Scientist: The target is a bacterial MoaD/ThiS family protein, with this sequence: MSRDHPRARRTGMPRIELRLFGHLRDYLPEPGGPGVPMQVSEGTTIGDLIKNLGIPPVDPKIVLVNGLHAHQEQVLGEGDRVSIFPPIAGG

The starting design is an 88-residue minibinder: PLSREERERLVDAFGENYGKLKRAYELLVSGREPGPEERAAVLRARRILRELARRVYPQLSPEQRRKFRAVIYWVDQLARALGLLPPQ

A model of the two together, with the target as the first chain:
Amino acid sequence: MSRDHPRARRTGMPRIELRLFGHLRDYLPEPGGPGVPMQVSEGTTIGDLIKNLGIPPVDPKIVLVNGLHAHQEQVLGEGDRVSIFPPIAGG
Amino acid sequence: PLSREERERLVDAFGENYGKLKRAYELLVSGREPGPEERAAVLRARRILRELARRVYPQLSPEQRRKFRAVIYWVDQLARALGLLPPQ
Repeated sequence: MSRDHPRARRTGMPRIELRLFGHLRDYLPEPGGPGVPMQVSEGTTIGDLIKNLGIPPVDPKIVLVNGLHAHQEQVLGEGDRVSIFPPIAGG
Repeated sequence: PLSREERERLVDAFGENYGKLKRAYELLVSGREPGPEERAAVLRARRILRELARRVYPQLSPEQRRKFRAVIYWVDQLARALGLLPPQ
């Protein structure tokens, strides 16, 4: 019997809420309110999410997960709220 | 410590002003004057950001604190450049 959770047998599609600000809103799949619900593949990082949205990866961005600054290497989980702001200067 | 829900509410409120805050910056660097709406958004964004920072700081790692201070510094500098704050 494993001490780990049996969550590994799930659909592998965590549901997140994505919030994009400034010109980054142009990369949303459809217009809406402040947040867009979406599913991501299990193991998807914030960096993967940015790439999958078609947002150029070259500029630094202000990335928050659940209201706290996060690294782009952070893996997204069920119920995460991701907020991404363009760089303050430039962009 | 600040709950996730309250923290996220403050982030969302800040974000509601972010477009006009960036617009104010863009106008300023073009040598143009931001309008009343952009100026008001800069002040609201600053107020929200400072409240968020004050309340969330104990939960932050040193790197998160540095990133937060950089945003605070930038917004303060913008507000000063627009004449929205008392002189230092």

Colleague: All structures and binding effects here are model predictions, so experiments might show something different.

Scientist: Does binding to the target get worse or better with the binder mutation F68N?

Colleague: Better, according to the prediction, and this variant becomes the template. Position 68, in the binder's third helix, only grazes target H69 as either phenylalanine or asparagine, and binder V11 loses its contact with target L64. The contacts don't explain the gain.

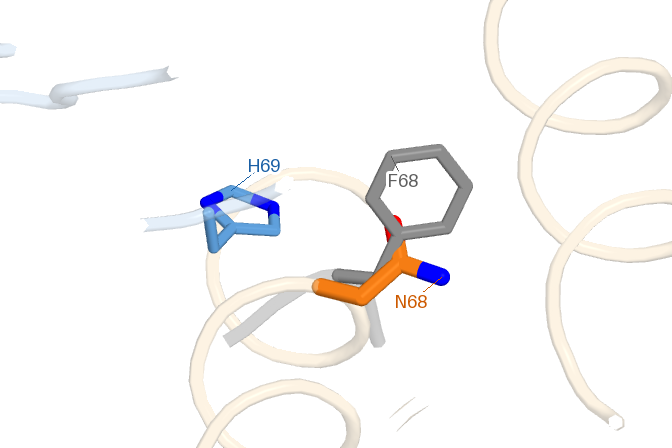
F68N beside target H69, with the old side chain in gray, the new one in orange and the target in blue. Throughout, dashed lines are the polar contacts of just the one model drawn; the description keeps to bonds found in a majority of the models.

Scientist: Do G19D and V71L together reduce how well the binder holds on?

Colleague: No, the predicted hold becomes firmer, and both join the template. In helix 1, G19 has no lasting contact, whereas aspartate forms a salt bridge with target R25. In helix 3, leucine rests against target I62 just as valine does, and binder N68 now packs against target H69. This variant can't tell us which mutation deserves the credit.

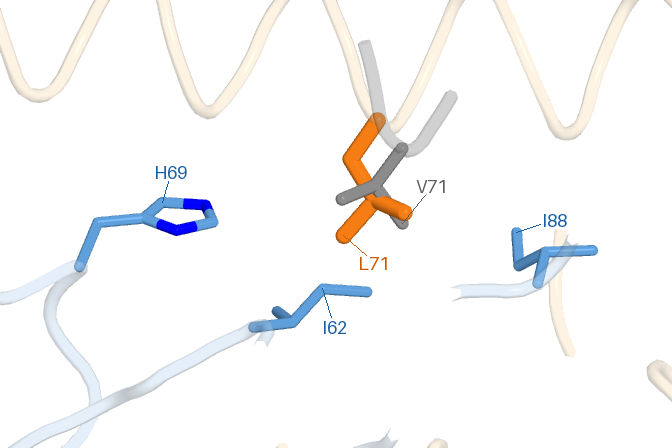
V71L with target I62, H69 and I88.

Scientist: Would L52Y hurt how this binder sticks to the target?

Colleague: No, it's predicted to help, so it is carried forward. L52, in helix 2, has no stable partner on the target. The longer tyrosine reaches target L64, G67 and H69 and hydrogen-bonds to the G67 backbone, which plausibly anchors this helix. Hydrogen bonds also appear from binder Y18 to the target's I88 backbone and from binder N68 to target H69.

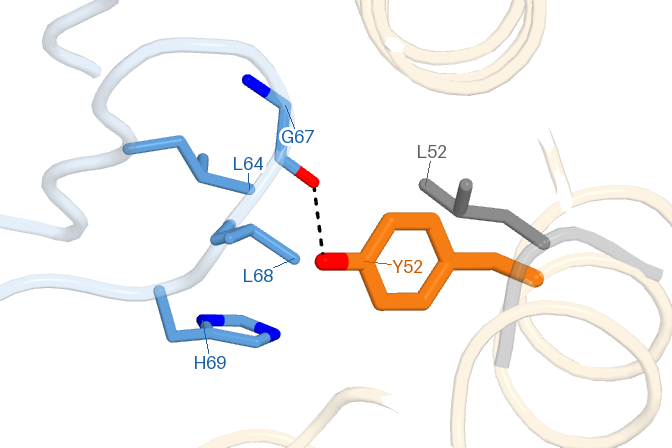
L52Y with target L64, G67, L68 and H69.

Scientist: Is the effect of E63L on affinity positive, negative or null?

Colleague: Essentially null in the model, so the template keeps E63. This helix 3 glutamate only brushes target H71, and leucine makes no steady contact. There seems to be little to lose or gain at this edge of the interface.

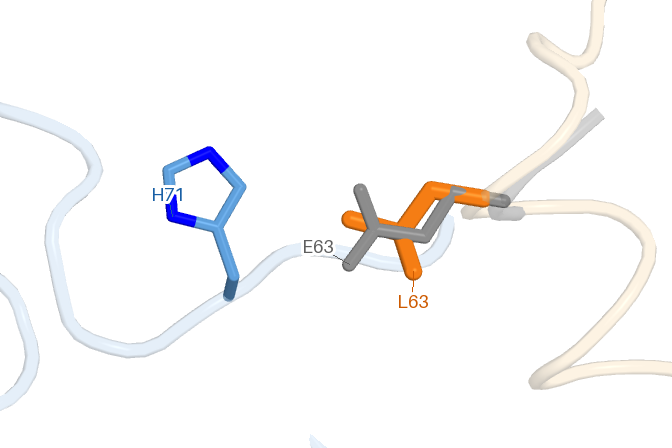
E63L with target H71.

Scientist: Is binding worse or better with Q59E and N68L?

Colleague: Neither, by the prediction, and the template stands. In helix 2, Q59E gives up a glancing contact with target L68. Leucine at binder position 68 still lies against target H69 but cannot hydrogen-bond to it. Binder Y52 loses packing with target G67 and H69, while binder D12 gains packing with target R19 and binder D19 bonds to the target's G22 backbone. These shifts may cancel, or each may matter little.

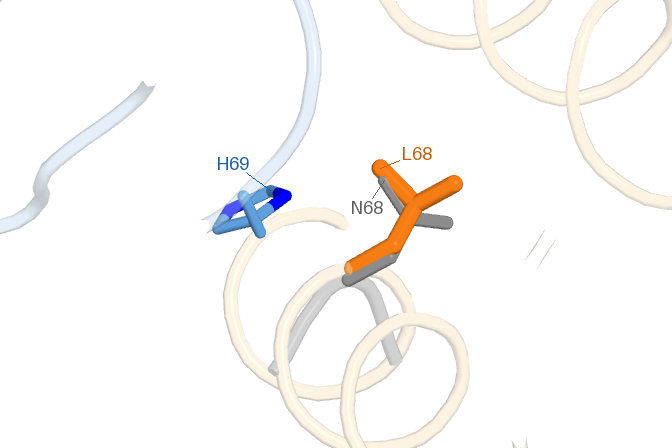
N68L, in the variant that also carries Q59E, with target H69.

Scientist: Does N68L alone loosen the hold?

Colleague: No, the computed hold is about the same, and N68 stays. Again leucine keeps the packing against target H69 without the hydrogen bond, and binder Y52 loses its contact with that histidine. The bond therefore looks dispensable. Since asparagine and leucine both serve, the earlier gain may have come from removing the bulkier phenylalanine.

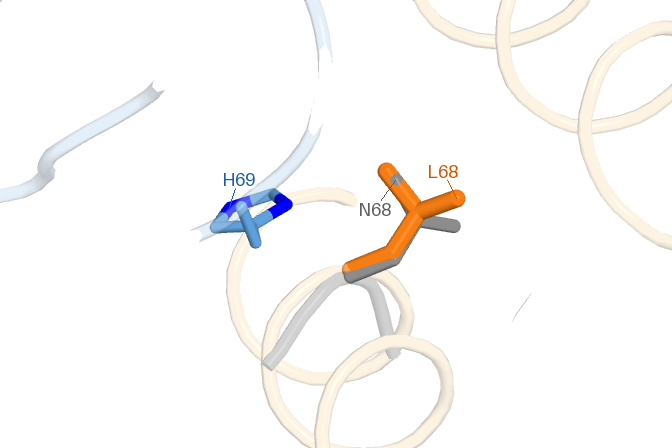
N68L alone, with target H69.

Scientist: Would E8N make the binder stick less well?

Colleague: No real effect is expected, so the template is unchanged. E8, in helix 1, sits against target N66 and R81 and forms a salt bridge with the arginine. Asparagine keeps the packing and trades the bridge for a hydrogen bond to the target's G67 backbone, which may compensate. Binder N68 also loses its bond to target H69.

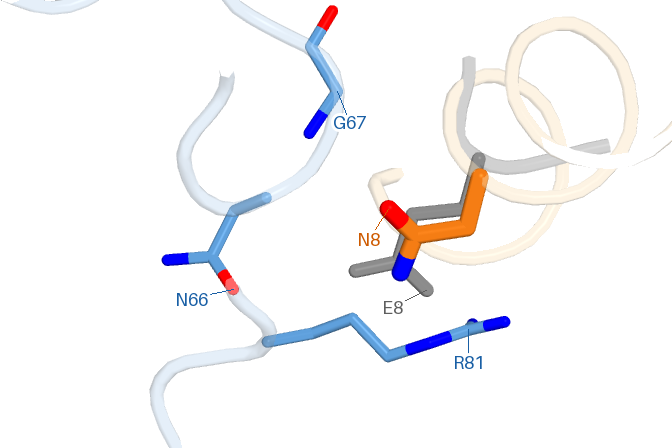
E8N with target N66, G67 and R81.

Scientist: What is the effect of E8K with Y25F on affinity: positive, negative or null?

Colleague: Strongly negative in the prediction, and neither is kept. K8 still lies against target N66 and R81, but now places a positive charge beside the arginine. Further along helix 1, F25 keeps the tyrosine's contact with target A89 and loses target I88. Binder Y18 and K22 also lose backbone hydrogen bonds to the target's tail. Charge repulsion is a plausible cause, though this pair alone can't establish it.

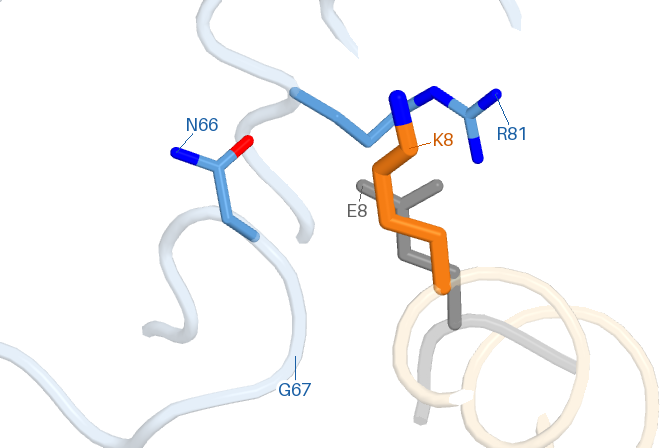
E8K with target N66, G67 and R81.

Scientist: Does binding get worse or better with E8Y and Y25E?

Colleague: Worse, the model predicts, so the template stays. Y8 touches target N66, G67 and R81 and hydrogen-bonds to N66, but has no salt bridge. E25 loses target I88 and hardly reaches A89, a nonpolar patch with little to offer a carboxylate. Binder R4 and Y18 lose their bonds to the backbone of target G79 and I88, respectively. Either mutation could be responsible, or both.

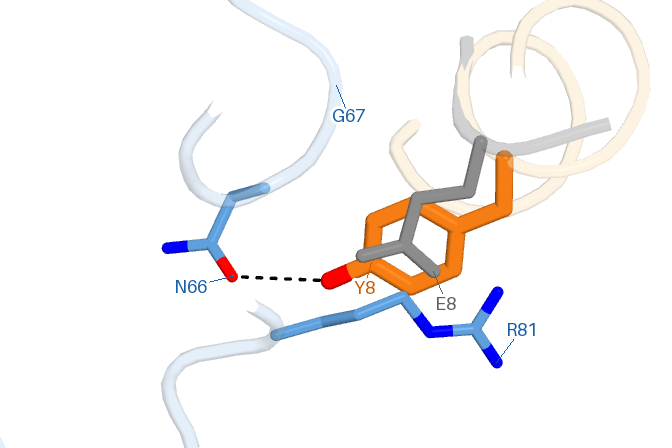
E8Y with target N66, G67 and R81.

Scientist: Does Y52F reduce the binder's hold?

Colleague: Yes, the predicted hold is reduced, and Y52 stays. Without the hydroxyl, the ring cannot hydrogen-bond to the target's G67 backbone. It still touches G67 but leaves target L64 and H69, and some helix 1 contacts slip too, including binder V11 with target L64. The hydroxyl may both supply a bond and keep the ring seated.

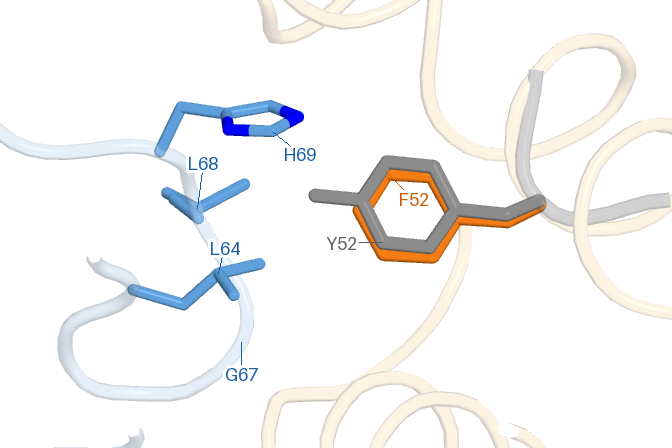
Y52F with target L64, G67, L68 and H69.

Scientist: Would Y25F by itself hurt how the binder sticks?

Colleague: No, it's predicted to make little difference, and the template keeps Y25. Either ring lies against target I88 and A89, so this hydroxyl seems unnecessary. That points to E8K as the main cause of the large loss when the two are combined.

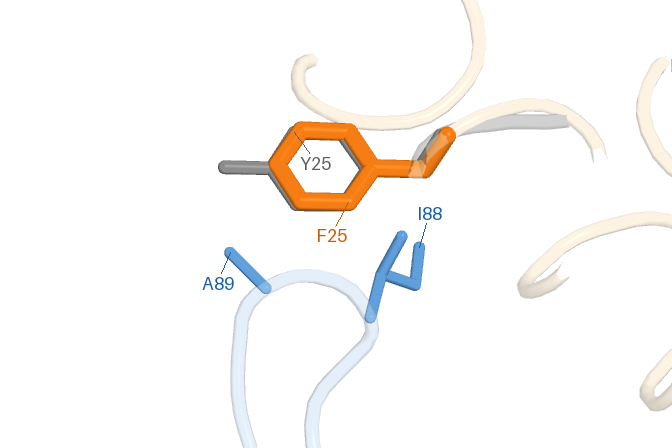
Y25F with target I88 and A89.

Scientist: Is Y25R positive, negative or null for affinity?

Colleague: About null, as computed, so it isn't adopted. Arginine also packs against target I88 and A89, although binder K22 loses contact with target P86. The long hydrocarbon stretch of arginine can probably stand in for a ring, which the shorter glutamate may be unable to do.

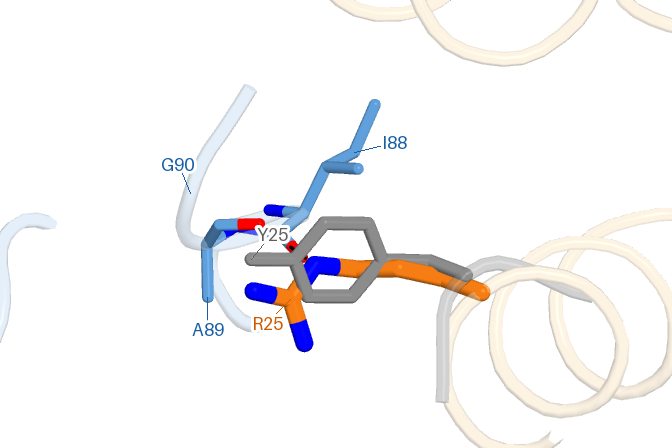
Y25R with target I88, A89 and G90.

Scientist: Does the D19H variant bind worse or better?

Colleague: Neither, the prediction suggests, and D19 remains. Histidine loses the salt bridge to target R25 and finds no steady replacement, while binder V11 loses target L64. The bridge apparently adds little, as is common when water competes for the charges. This hints that V71L matters more in the earlier pair, but neither mutation is compared alone with its starting residue.

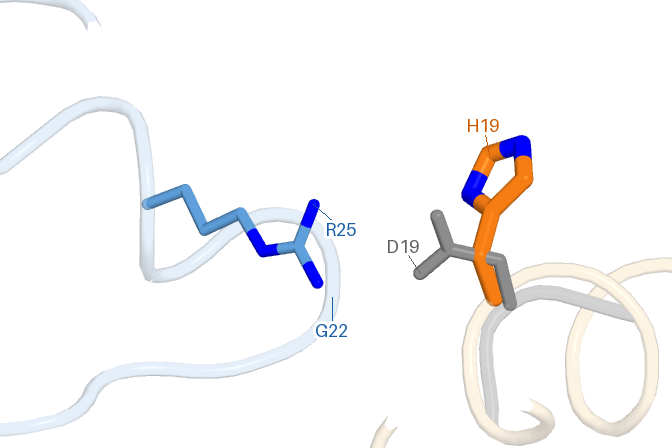
D19H with target G22 and R25.

Scientist: Do G15Y and E63H weaken the hold on the target?

Colleague: Yes, the modelled hold is far weaker, and both are dropped. G15, in helix 1, only skims target F21 and F85, while tyrosine packs against both and L64. However, binder F14 shifts from target F85 to I88, binder Y18 loses its bond to the I88 backbone, and binder K22 leaves target P86. H63 merely gives up a faint contact with target H71. The bulky ring may disturb a close fit that glycine allows. The neutral E63L result supports that reading, though G15Y isn't isolated.

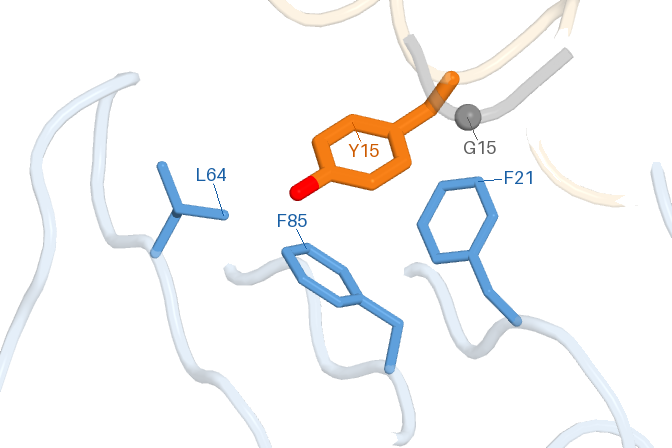
G15Y with target F21, L64 and F85.

Scientist: Would Y18L hurt binding?

Colleague: Yes, it's predicted to hurt, so the template retains Y18. This helix 1 tyrosine lies against target F85, P86 and I88 and hydrogen-bonds to the backbone of the latter two. Leucine touches target F21, P86 and I88, but loses F85 and cannot make those bonds. Binder K22 also loses its bonds to the target's I88 and G90 backbone. Tyrosine probably helps position the tail for its neighbour.

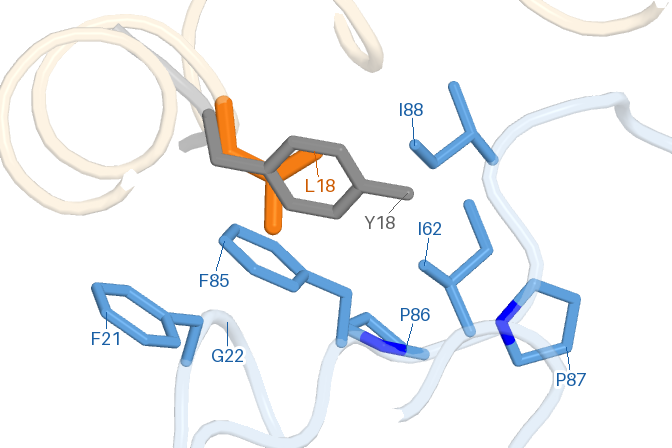
Y18L with target F21, F85, P86 and I88 among the surrounding residues.

Scientist: Is the effect of Y52E on affinity positive, negative or null?

Colleague: Negative by a large margin in the model, and the template is unchanged. Glutamate makes no lasting contact, forfeiting the packing with target L64, G67 and H69 and the bond to G67. Binder Y18 and K22 also lose some bonds to the tail. Tyrosine outranks leucine, phenylalanine and glutamate here, suggesting that the site rewards a ring and a hydroxyl together.

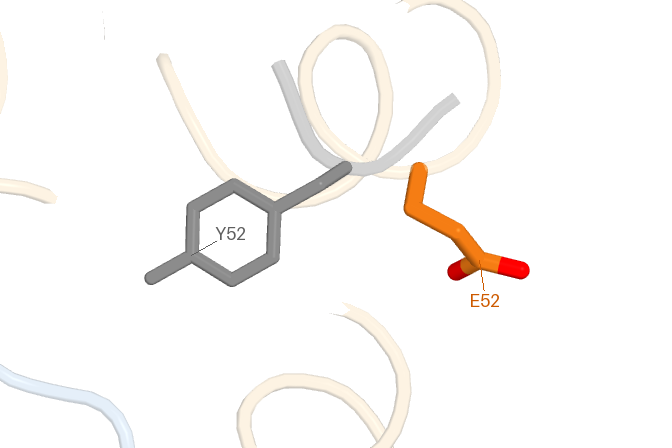
Y52E, with the old binder overlaid on the new pose and no target residue drawn.

Scientist: Which design ranks best overall?

Colleague: The one carrying G19D, L52Y, F68N and V71L. Its predicted binding is far better than the starting design's, and its interface is modelled with confidence.

Its sequence is: PLSREERERLVDAFGENYDKLKRAYELLVSGREPGPEERAAVLRARRILREYARRVYPQLSPEQRRKNRALIYWVDQLARALGLLPPQ

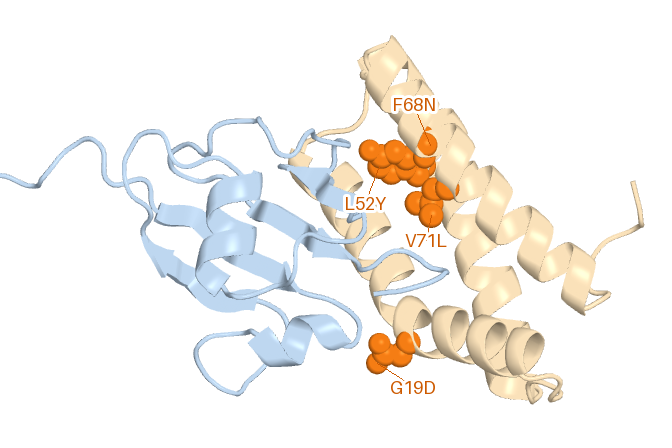
The whole final complex, with the target in pale blue, the binder in pale orange and the side chains that differ from the start as orange spheres.

Scientist: So what does this target want from a binder?

Colleague: The predictions favor tyrosines that pack and hydrogen-bond to the target's backbone at once: binder Y18 at target P86 and I88, and binder Y52 at target G67. Helix 1 supplies much of the rest. Its R4 and R7 bond around target N66, its V11 and F14 cover target F85, its D12 pairs with target R19 and R81, and its K22 bonds to the tail, though no variant tests those positions directly.

Beside target R81, binder position 8 suits glutamate or asparagine. Position 25 accepts a ring or a long side chain that reaches target I88 and A89. Position 68 does well with asparagine or leucine, and L71 against target I62 is favored together with D19, although positions 19 and 63 each tolerate a substitution. The predictions argue against replacing the tyrosine at 18 or 52 and against a positive charge at 8. Less certainly, they also argue against bulk at 15, where added contacts may come at the cost of the surrounding fit.